Q: The target is the ribosomal silencing factor RsfS from Chloroflexota.

Target sequence: MAHTVVDALEEKMGESILLLELKGISIVADYYVIATGRSDRQLKALARVVAELAGQKRSAKLRDLGAQAASGWVLLDLGDVIVHLFMRGQRDHYGLEKLWSHGKVLLRVQ

Starting minibinder: MTLEEAVERLSRAAGISGPFLGYLLERLRAAEERGDEEVAEEIREMIERLIERIKRRAPREAEQVLDEYLQ

Folding the sequences together gives this model.
């Protein structure tokens, strides 16, 4: 699932994609997939692609994802994988740099 | 125990995922405040799934917090 998400985000031109292994570090998930969108419109498109892969198609879910994209941070819970999509410039704002330094980088797509 | 207190405790136990629990709580409150119960239920289900995941992986102390909250 995690590599499938990375491939879909790359196809939709998501930027700075990271796949992090968090086994033994996070009690919530085994993997984070983190990516950056260049615009509100692109962030919404990235969120929809991930939601479709996860089978998350209910209208309330899609409305919530749209509102998250407008705020600049989209979070999708796929079970063992959590996907974080950020607007350009907001990725550092939430202090996630320390979190990324604890995880093992399995894949980086520029 | 209040939802805020439970989320705060779980955030400490969740390590690098703690801030995301707080974010979900903010989204839940916003949905409840505007009366969008369909979105609020989606967010509650997500929080419950995360809590169950933490319970499976967390120390026993985190389970006590989860049990109190889920009552």
């Amino acid at each position: 699932m995690a590599h499938t998400v990375v491939d879909a985000l790359e196809e939709k031109m998501g930027e700075s994609i990271l796949l992090l292994e968090l086994k033994g570090i996070s009690i919530v998930a085994d993997y984070y997939v983190i990516a950056t969108g260049r615009s509100d419109r692109q962030l919404k498109a990235l969120a929809r692609v991930v939601a479709e892969l996860a089978g998350q198609k209910r209208s309330a879910k899609l409305r919530d994802l749209g509102a998250q994209a407008a705020s600049g941070w989209v979070l999708l819970d796929l079970g063992d994988v959590i996907v974080h999509l950020f607007m350009r410039g907001q990725r550092d704002h939430y202090g996630l740099e320390k979190l990324w330094s604890h995880g093992k980088v399995l894949l980086r797509v520029q | 125990m209040t939802l805020e207190e439970a989320v705060e405790r779980l955030s400490r136990a969740a390590g690098i995922s703690g801030p995301f629990l707080g974010y979900l709580l903010e989204r839940l409150r916003a949905a409840e405040e505007r009366g969008d119960e369909e979105v609020a239920e989606e967010i509650r289900e997500m929080i419950e799934r995360l809590i169950e995941r933490i319970k499976r992986r967390a120390p026993r102390e985190a389970e006590q917090v989860l049990d109190e909250y889920l009552q």

All structures and binding outcomes here are computational estimates, and none has been measured.

What does R12N do in the binder's first helix?

A: It is predicted to be harmless, though no gain, so the starting design stays the reference, the best so far. Neither version settles convincingly on the target.

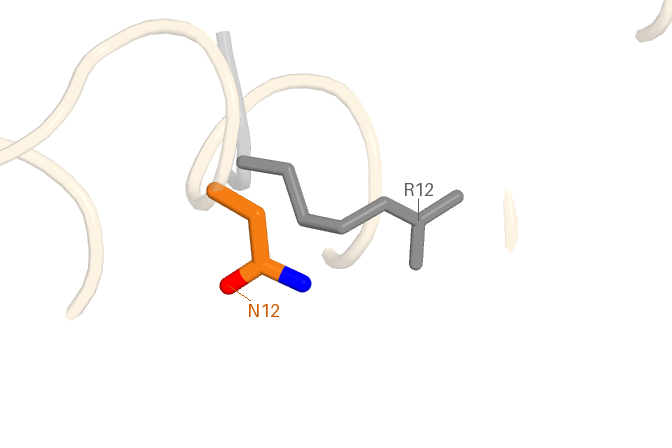
R12N, with the old side chain gray and the new one orange; target residues, blue in the close-ups, are too distant to appear here. Throughout, dashed lines are the polar contacts of just the one model drawn; only those that persist from model to model count as bonds in the text.

Q: What about R53M, in helix 3?

A: The calculation disfavors it. A positive charge gives way to a hydrophobic side chain, but with no reliable placement for either design, contacts cannot explain the loss.

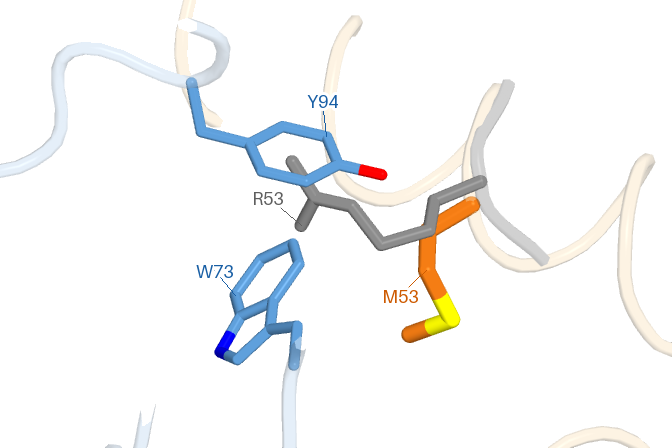
R53M near target Trp73 and Tyr94, with the old binder laid onto the new pose.

Q: And R27Q in helix 2, with R49N in helix 3?

A: The pair is predicted to be harmful. Both arginines become neutral amides, and the binding mode remains uncertain, so neither replacement can be singled out.

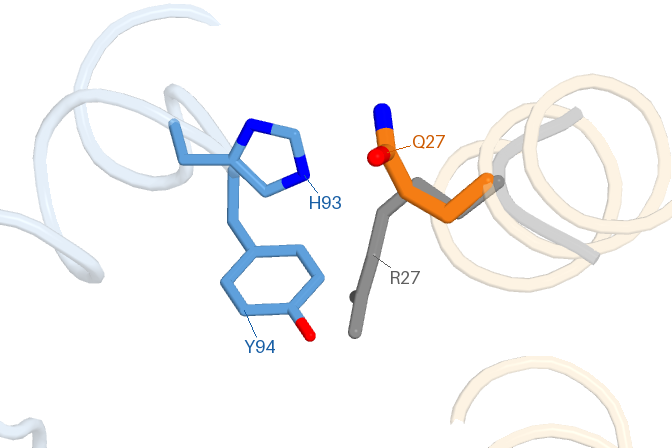
R27Q near target His93 and Tyr94, with the old binder laid onto the new pose.

Q: How does M46V fare in helix 3?

A: It is disfavored. Valine is shorter and less suited to a helix than methionine, but there is no dependable interface to interpret.

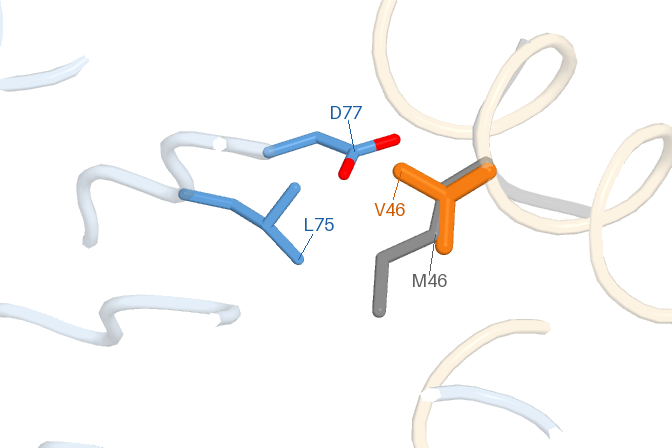
M46V near target Leu75 and Asp77, with the old binder laid onto the new pose.

Q: What does R27T do alone?

A: This too is predicted to be harmful, and the pose stays unresolved. Both steps that remove binder Arg27 lose ground, which suggests it is worth keeping.

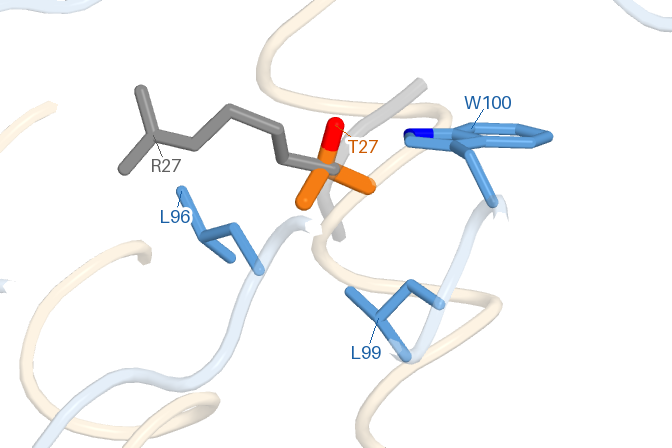
R27T near target Leu96, Leu99 and Trp100, with the old binder laid onto the new pose.

Q: The next step combines I16E and S17A in helix 2 with M46E. What happens?

A: The calculation favors the trio, which becomes the reference. A credible pose now appears. Binder Glu16 hydrogen-bonds to target Ser26, and Ala17 grazes target Ile27 and Val28. Binder Glu46 forms a salt bridge with target Lys61, although it also lies near the like-charged Asp64. The new carboxylates may help fix the orientation, but the credit belongs to the group.

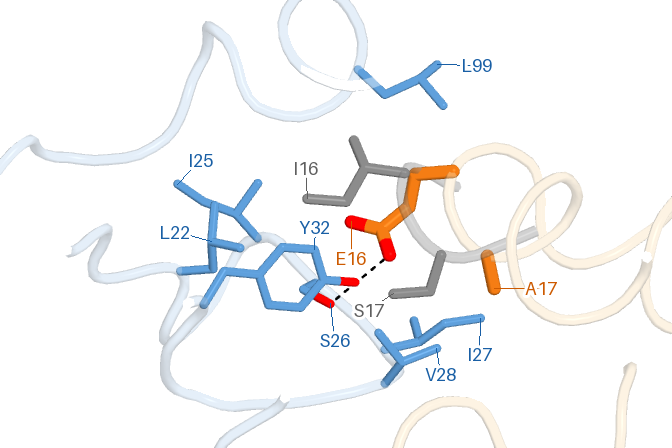
I16E and S17A beside target Ser26, Ile27 and Val28.

Q: What about Y23R, in helix 2?

A: It is predicted to be helpful and is carried forward. Like the tyrosine, the arginine hydrogen-bonds to target Ser71 and the Trp73 backbone, and lies against Trp73 and Leu75. Elsewhere, binder Glu16 gains a backbone hydrogen bond with target Trp100. Arginine can offer both a nonpolar stem and a hydrogen-bonding tip, but its unchanged partners leave the advantage largely unexplained.

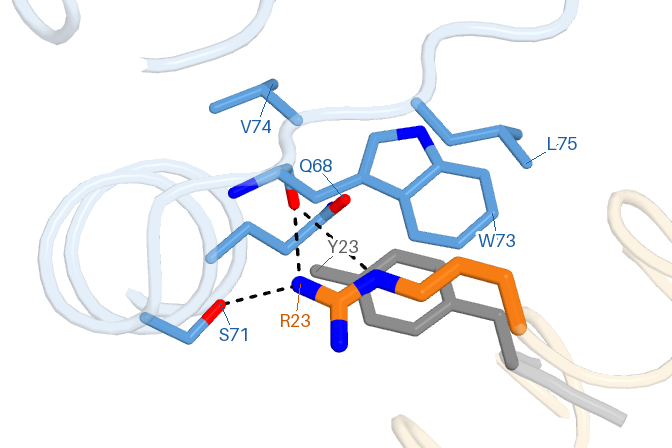
Y23R beside target Ser71, Trp73 and Leu75.

Q: And A58I, in the loop after helix 3?

A: The calculation disfavors it. Isoleucine rests on target Ile27 as alanine does, but binder Leu50 and Ile54 lose their packing on target Val28, and the bond between binder Glu16 and target Trp100 goes. The extra bulk may displace the neighboring helix.

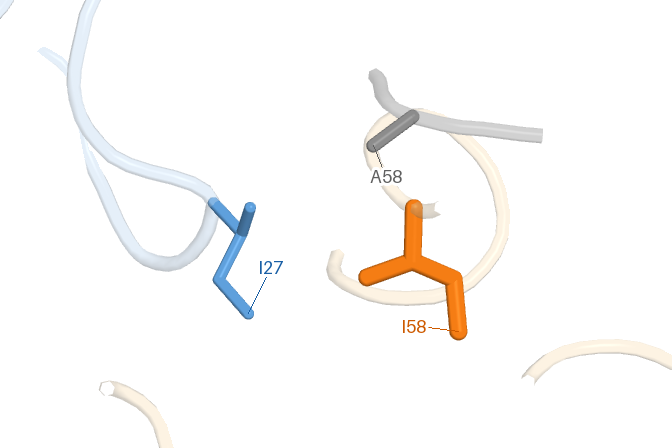
A58I beside target Ile27.

Q: Suppose D36F, in the loop before helix 3, joins E42Q and I54V within that helix?

A: That is predicted to be very harmful. No reliable pose survives. In the reference, binder Asp36 pairs with target Arg63, Glu42 pairs with target Arg58, and Ile54 covers target Ile27 and Val28. Removing those charges and trimming that hydrophobic contact could each contribute.

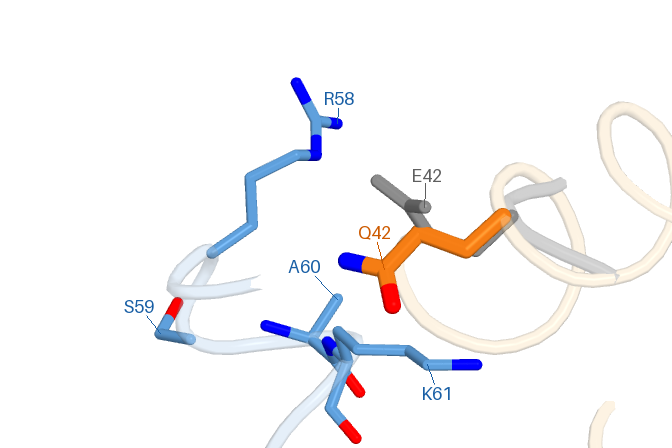
E42Q near target Arg58, Ala60 and Lys61, with the variant laid onto the earlier design's pose.

Q: How does A58T compare with the reference?

A: It is disfavored. Threonine fails to hold alanine's contact with target Ile27. Binder Leu50 and Arg57 stop packing on target Val28, and the bond to target Trp100 is lost again. Threonine and isoleucine both branch close to the backbone, so this loop position probably prefers something small.

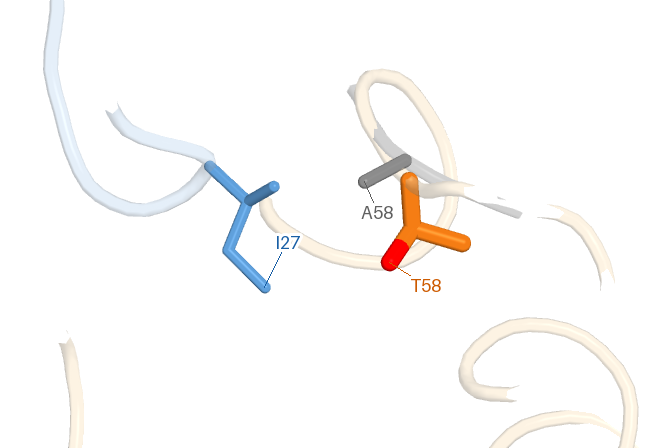
A58T beside target Ile27.

Q: What about R23W and R34F, both in helix 2?

A: The calculation strongly disfavors them. The placement becomes uncertain. Binder Arg34 only brushes target Ala67 in the reference, whereas Arg23 bonds to target Ser71 and Trp73. Tryptophan may be unable to reproduce the bonds that tyrosine and arginine both make, though this step does not isolate it.

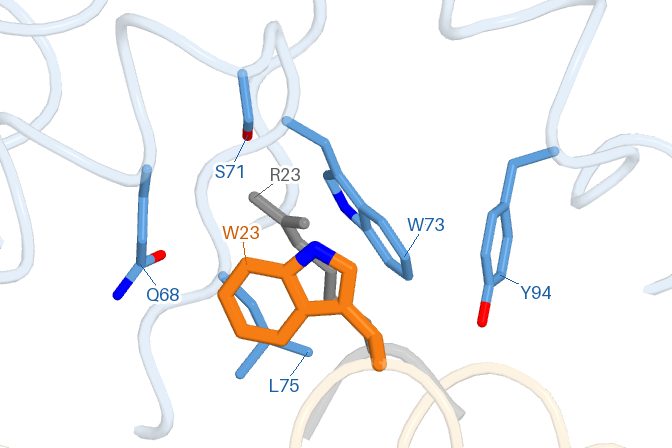
R23W beside target Ser71, Trp73 and Leu75.

Q: And F20D in helix 2, with E38F in helix 3?

A: Together they are predicted to be very harmful. The model no longer docks the binder with confidence. Binder Phe20 had covered target Val28, Leu75, Ile82 and His84, a largely hydrophobic patch ill suited to aspartate. Binder Glu38 had touched target Ala60 and paired with Arg63, a salt bridge phenylalanine cannot make. Either mismatch could be responsible.

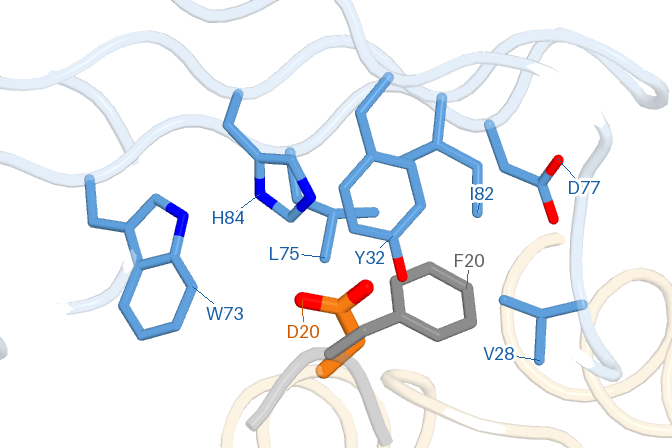
F20D near target Val28, Leu75, Ile82 and His84, with the variant laid onto the earlier design's pose.

Q: What happens with E38V and E42Y?

A: They are heavily disfavored. The glutamates' salt bridges to target Arg63 and Arg58 vanish, along with their packing on Ala60. Binder Val38 finds no stable partner, and Tyr42 leans on target Asp64 instead. Farther away, binder Phe20 trades target Ile82 for Trp100, and Pro19 leaves target Leu96. The acids probably help hold the whole binder in register.

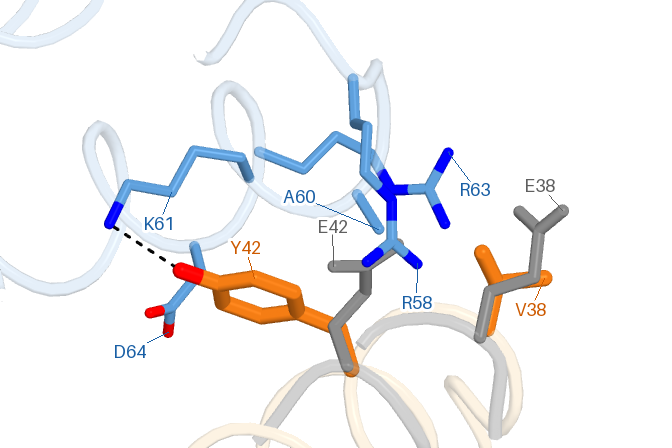
E42Y and E38V beside target Arg58, Ala60, Arg63 and Asp64.

Q: How about G15A in helix 2 with L50R in helix 3?

A: This pair is predicted to be helpful and becomes the reference. Ala15 loses glycine's faint contact with target Leu99. Arg50 keeps leucine's packing on target Val28, adding a salt bridge to Asp77 and hydrogen bonds to the Val28 and Gly79 backbones. Binder Arg53, which previously made those polar contacts, moves to target Asp80, while binder Arg57 gains bonds to the backbone of target Ser26 and Ile27. The richer network is a plausible cause, but alanine may also steady its helix.

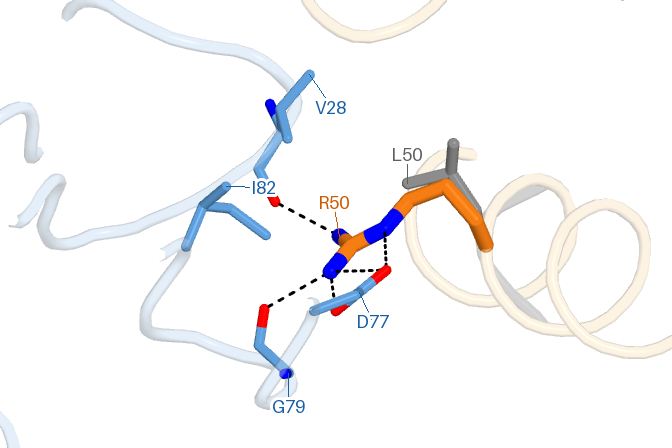
L50R beside target Val28, Asp77 and Gly79.

Q: What do R27D, R53K and I54L do together?

A: The calculation disfavors them by a wide margin. The pose becomes unreliable. Binder Arg27 had paired with target Asp64 and packed on Gln68, despite the nearby positive Lys61; aspartate there would probably repel Asp64. The other replacements are milder, but could disturb binder Arg53's salt bridge to target Asp80 and Ile54's fit against target Ile27.

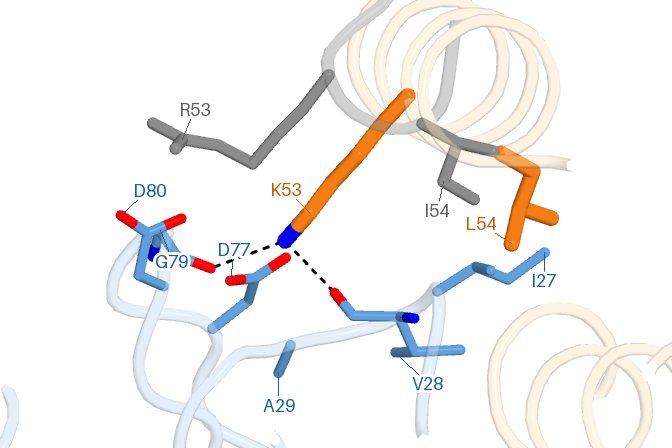
R53K and I54L near target Ile27, Gly79 and Asp80.

Q: And E61L, in helix 4?

A: It is favored, and joins the reference. The glutamate has no lasting target contact, whereas leucine packs on target Ile27. Since this replacement comes alone, the gain likely reflects better hydrophobic cover of that loop residue.

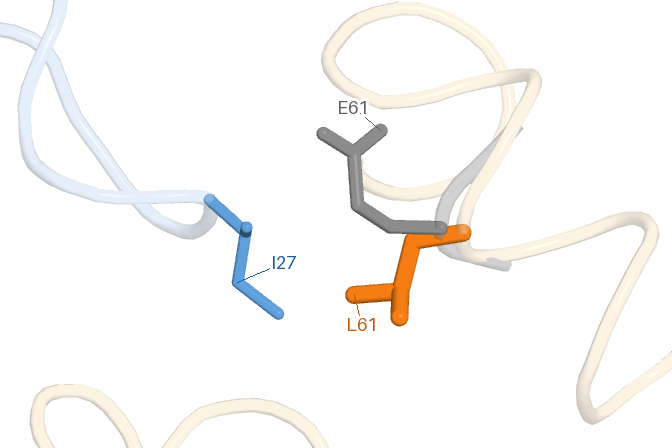
E61L beside target Ile27.

Q: What about L24E in helix 2, with L61K?

A: The combination is predicted to be very harmful. Binder Leu24 lightly touches target Leu75, but Glu24 puts a negative charge near target Asp77. Binder Lys61 only skims target Ile27, and Ala17 loses its packing there. Binder Arg50 and Ile54 gain packing on target Val28, while Arg57 loses its bond to that backbone. Repulsion and poorer hydrophobic cover may both matter.

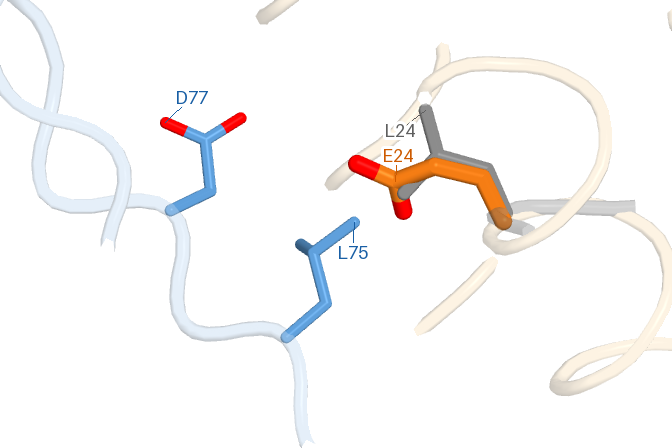
L24E beside target Leu75 and Asp77.

Q: How does P19V fare in helix 2?

A: It is predicted to be harmless, with no clear gain, so the reference stands. Packing moves from target Leu96 to Leu99. Binder Arg9 and Arg12 gain hydrogen bonds to the target's Gly24 backbone and His102, respectively, while binder Ala14 and Glu16 give up contacts around target Ser26 and Ile27. These changes seem to cancel.

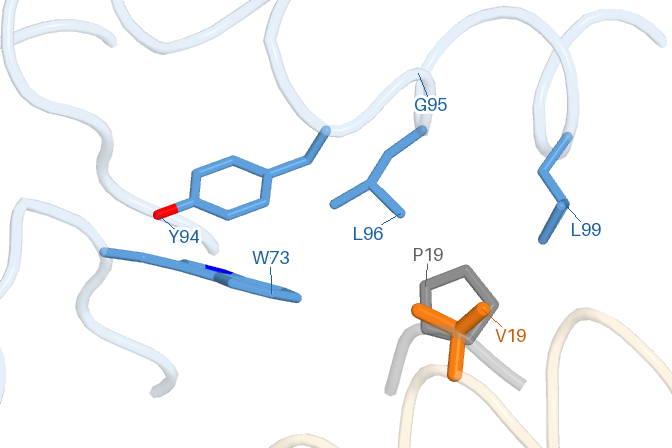
P19V beside target Leu96 and Leu99.

Q: Which design comes out best overall?

A: The one carrying G15A, I16E, S17A, Y23R, M46E, L50R and E61L. It is strongly favored over the start, with a confidently predicted interface.

Final sequence: MTLEEAVERLSRAAAEAGPFLGRLLERLRAAEERGDEEVAEEIREEIERRIERIKRRAPRLAEQVLDEYLQ

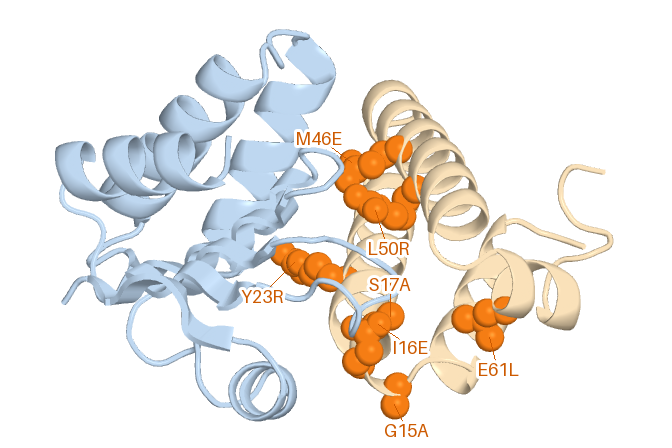
The final complex, with the target pale blue, the binder pale orange and side chains that differ from the start as orange spheres.

Q: What does this target want from a binder?

A: The predictions favor hydrophobic cover bordered by matched charges. Binder Phe20 sits on target Val28, Leu75 and Ile82. Binder Ala14, Ala17, Ile54, Ala58 and Leu61 surround target Ile27, with leucine preferred to glutamate at 61 and a small side chain at 58.

The target's basic stretch suits acids: binder Asp36 and Glu38 meet Arg63, Glu42 meets Arg58, and Glu46 meets Lys61. Its aspartates suit arginines: binder Arg27 meets Asp64, Arg50 meets Asp77, Arg53 meets Asp80, and Arg57 meets Asp30 and Asp80. Hydrogen bonds complete the fit, from binder Arg23 to target Ser71 and Trp73, and from binder Glu16, Arg50 and Arg57 to the target's Ser26 to Ala29 loop.

The calculation disfavors branched side chains at binder position 58 and loss of Arg27. It also argues against neutralizing the acidic cluster, placing acids at 20 or 24, or using tryptophan at 23, though those warnings come from combined replacements and are less certain for any single position.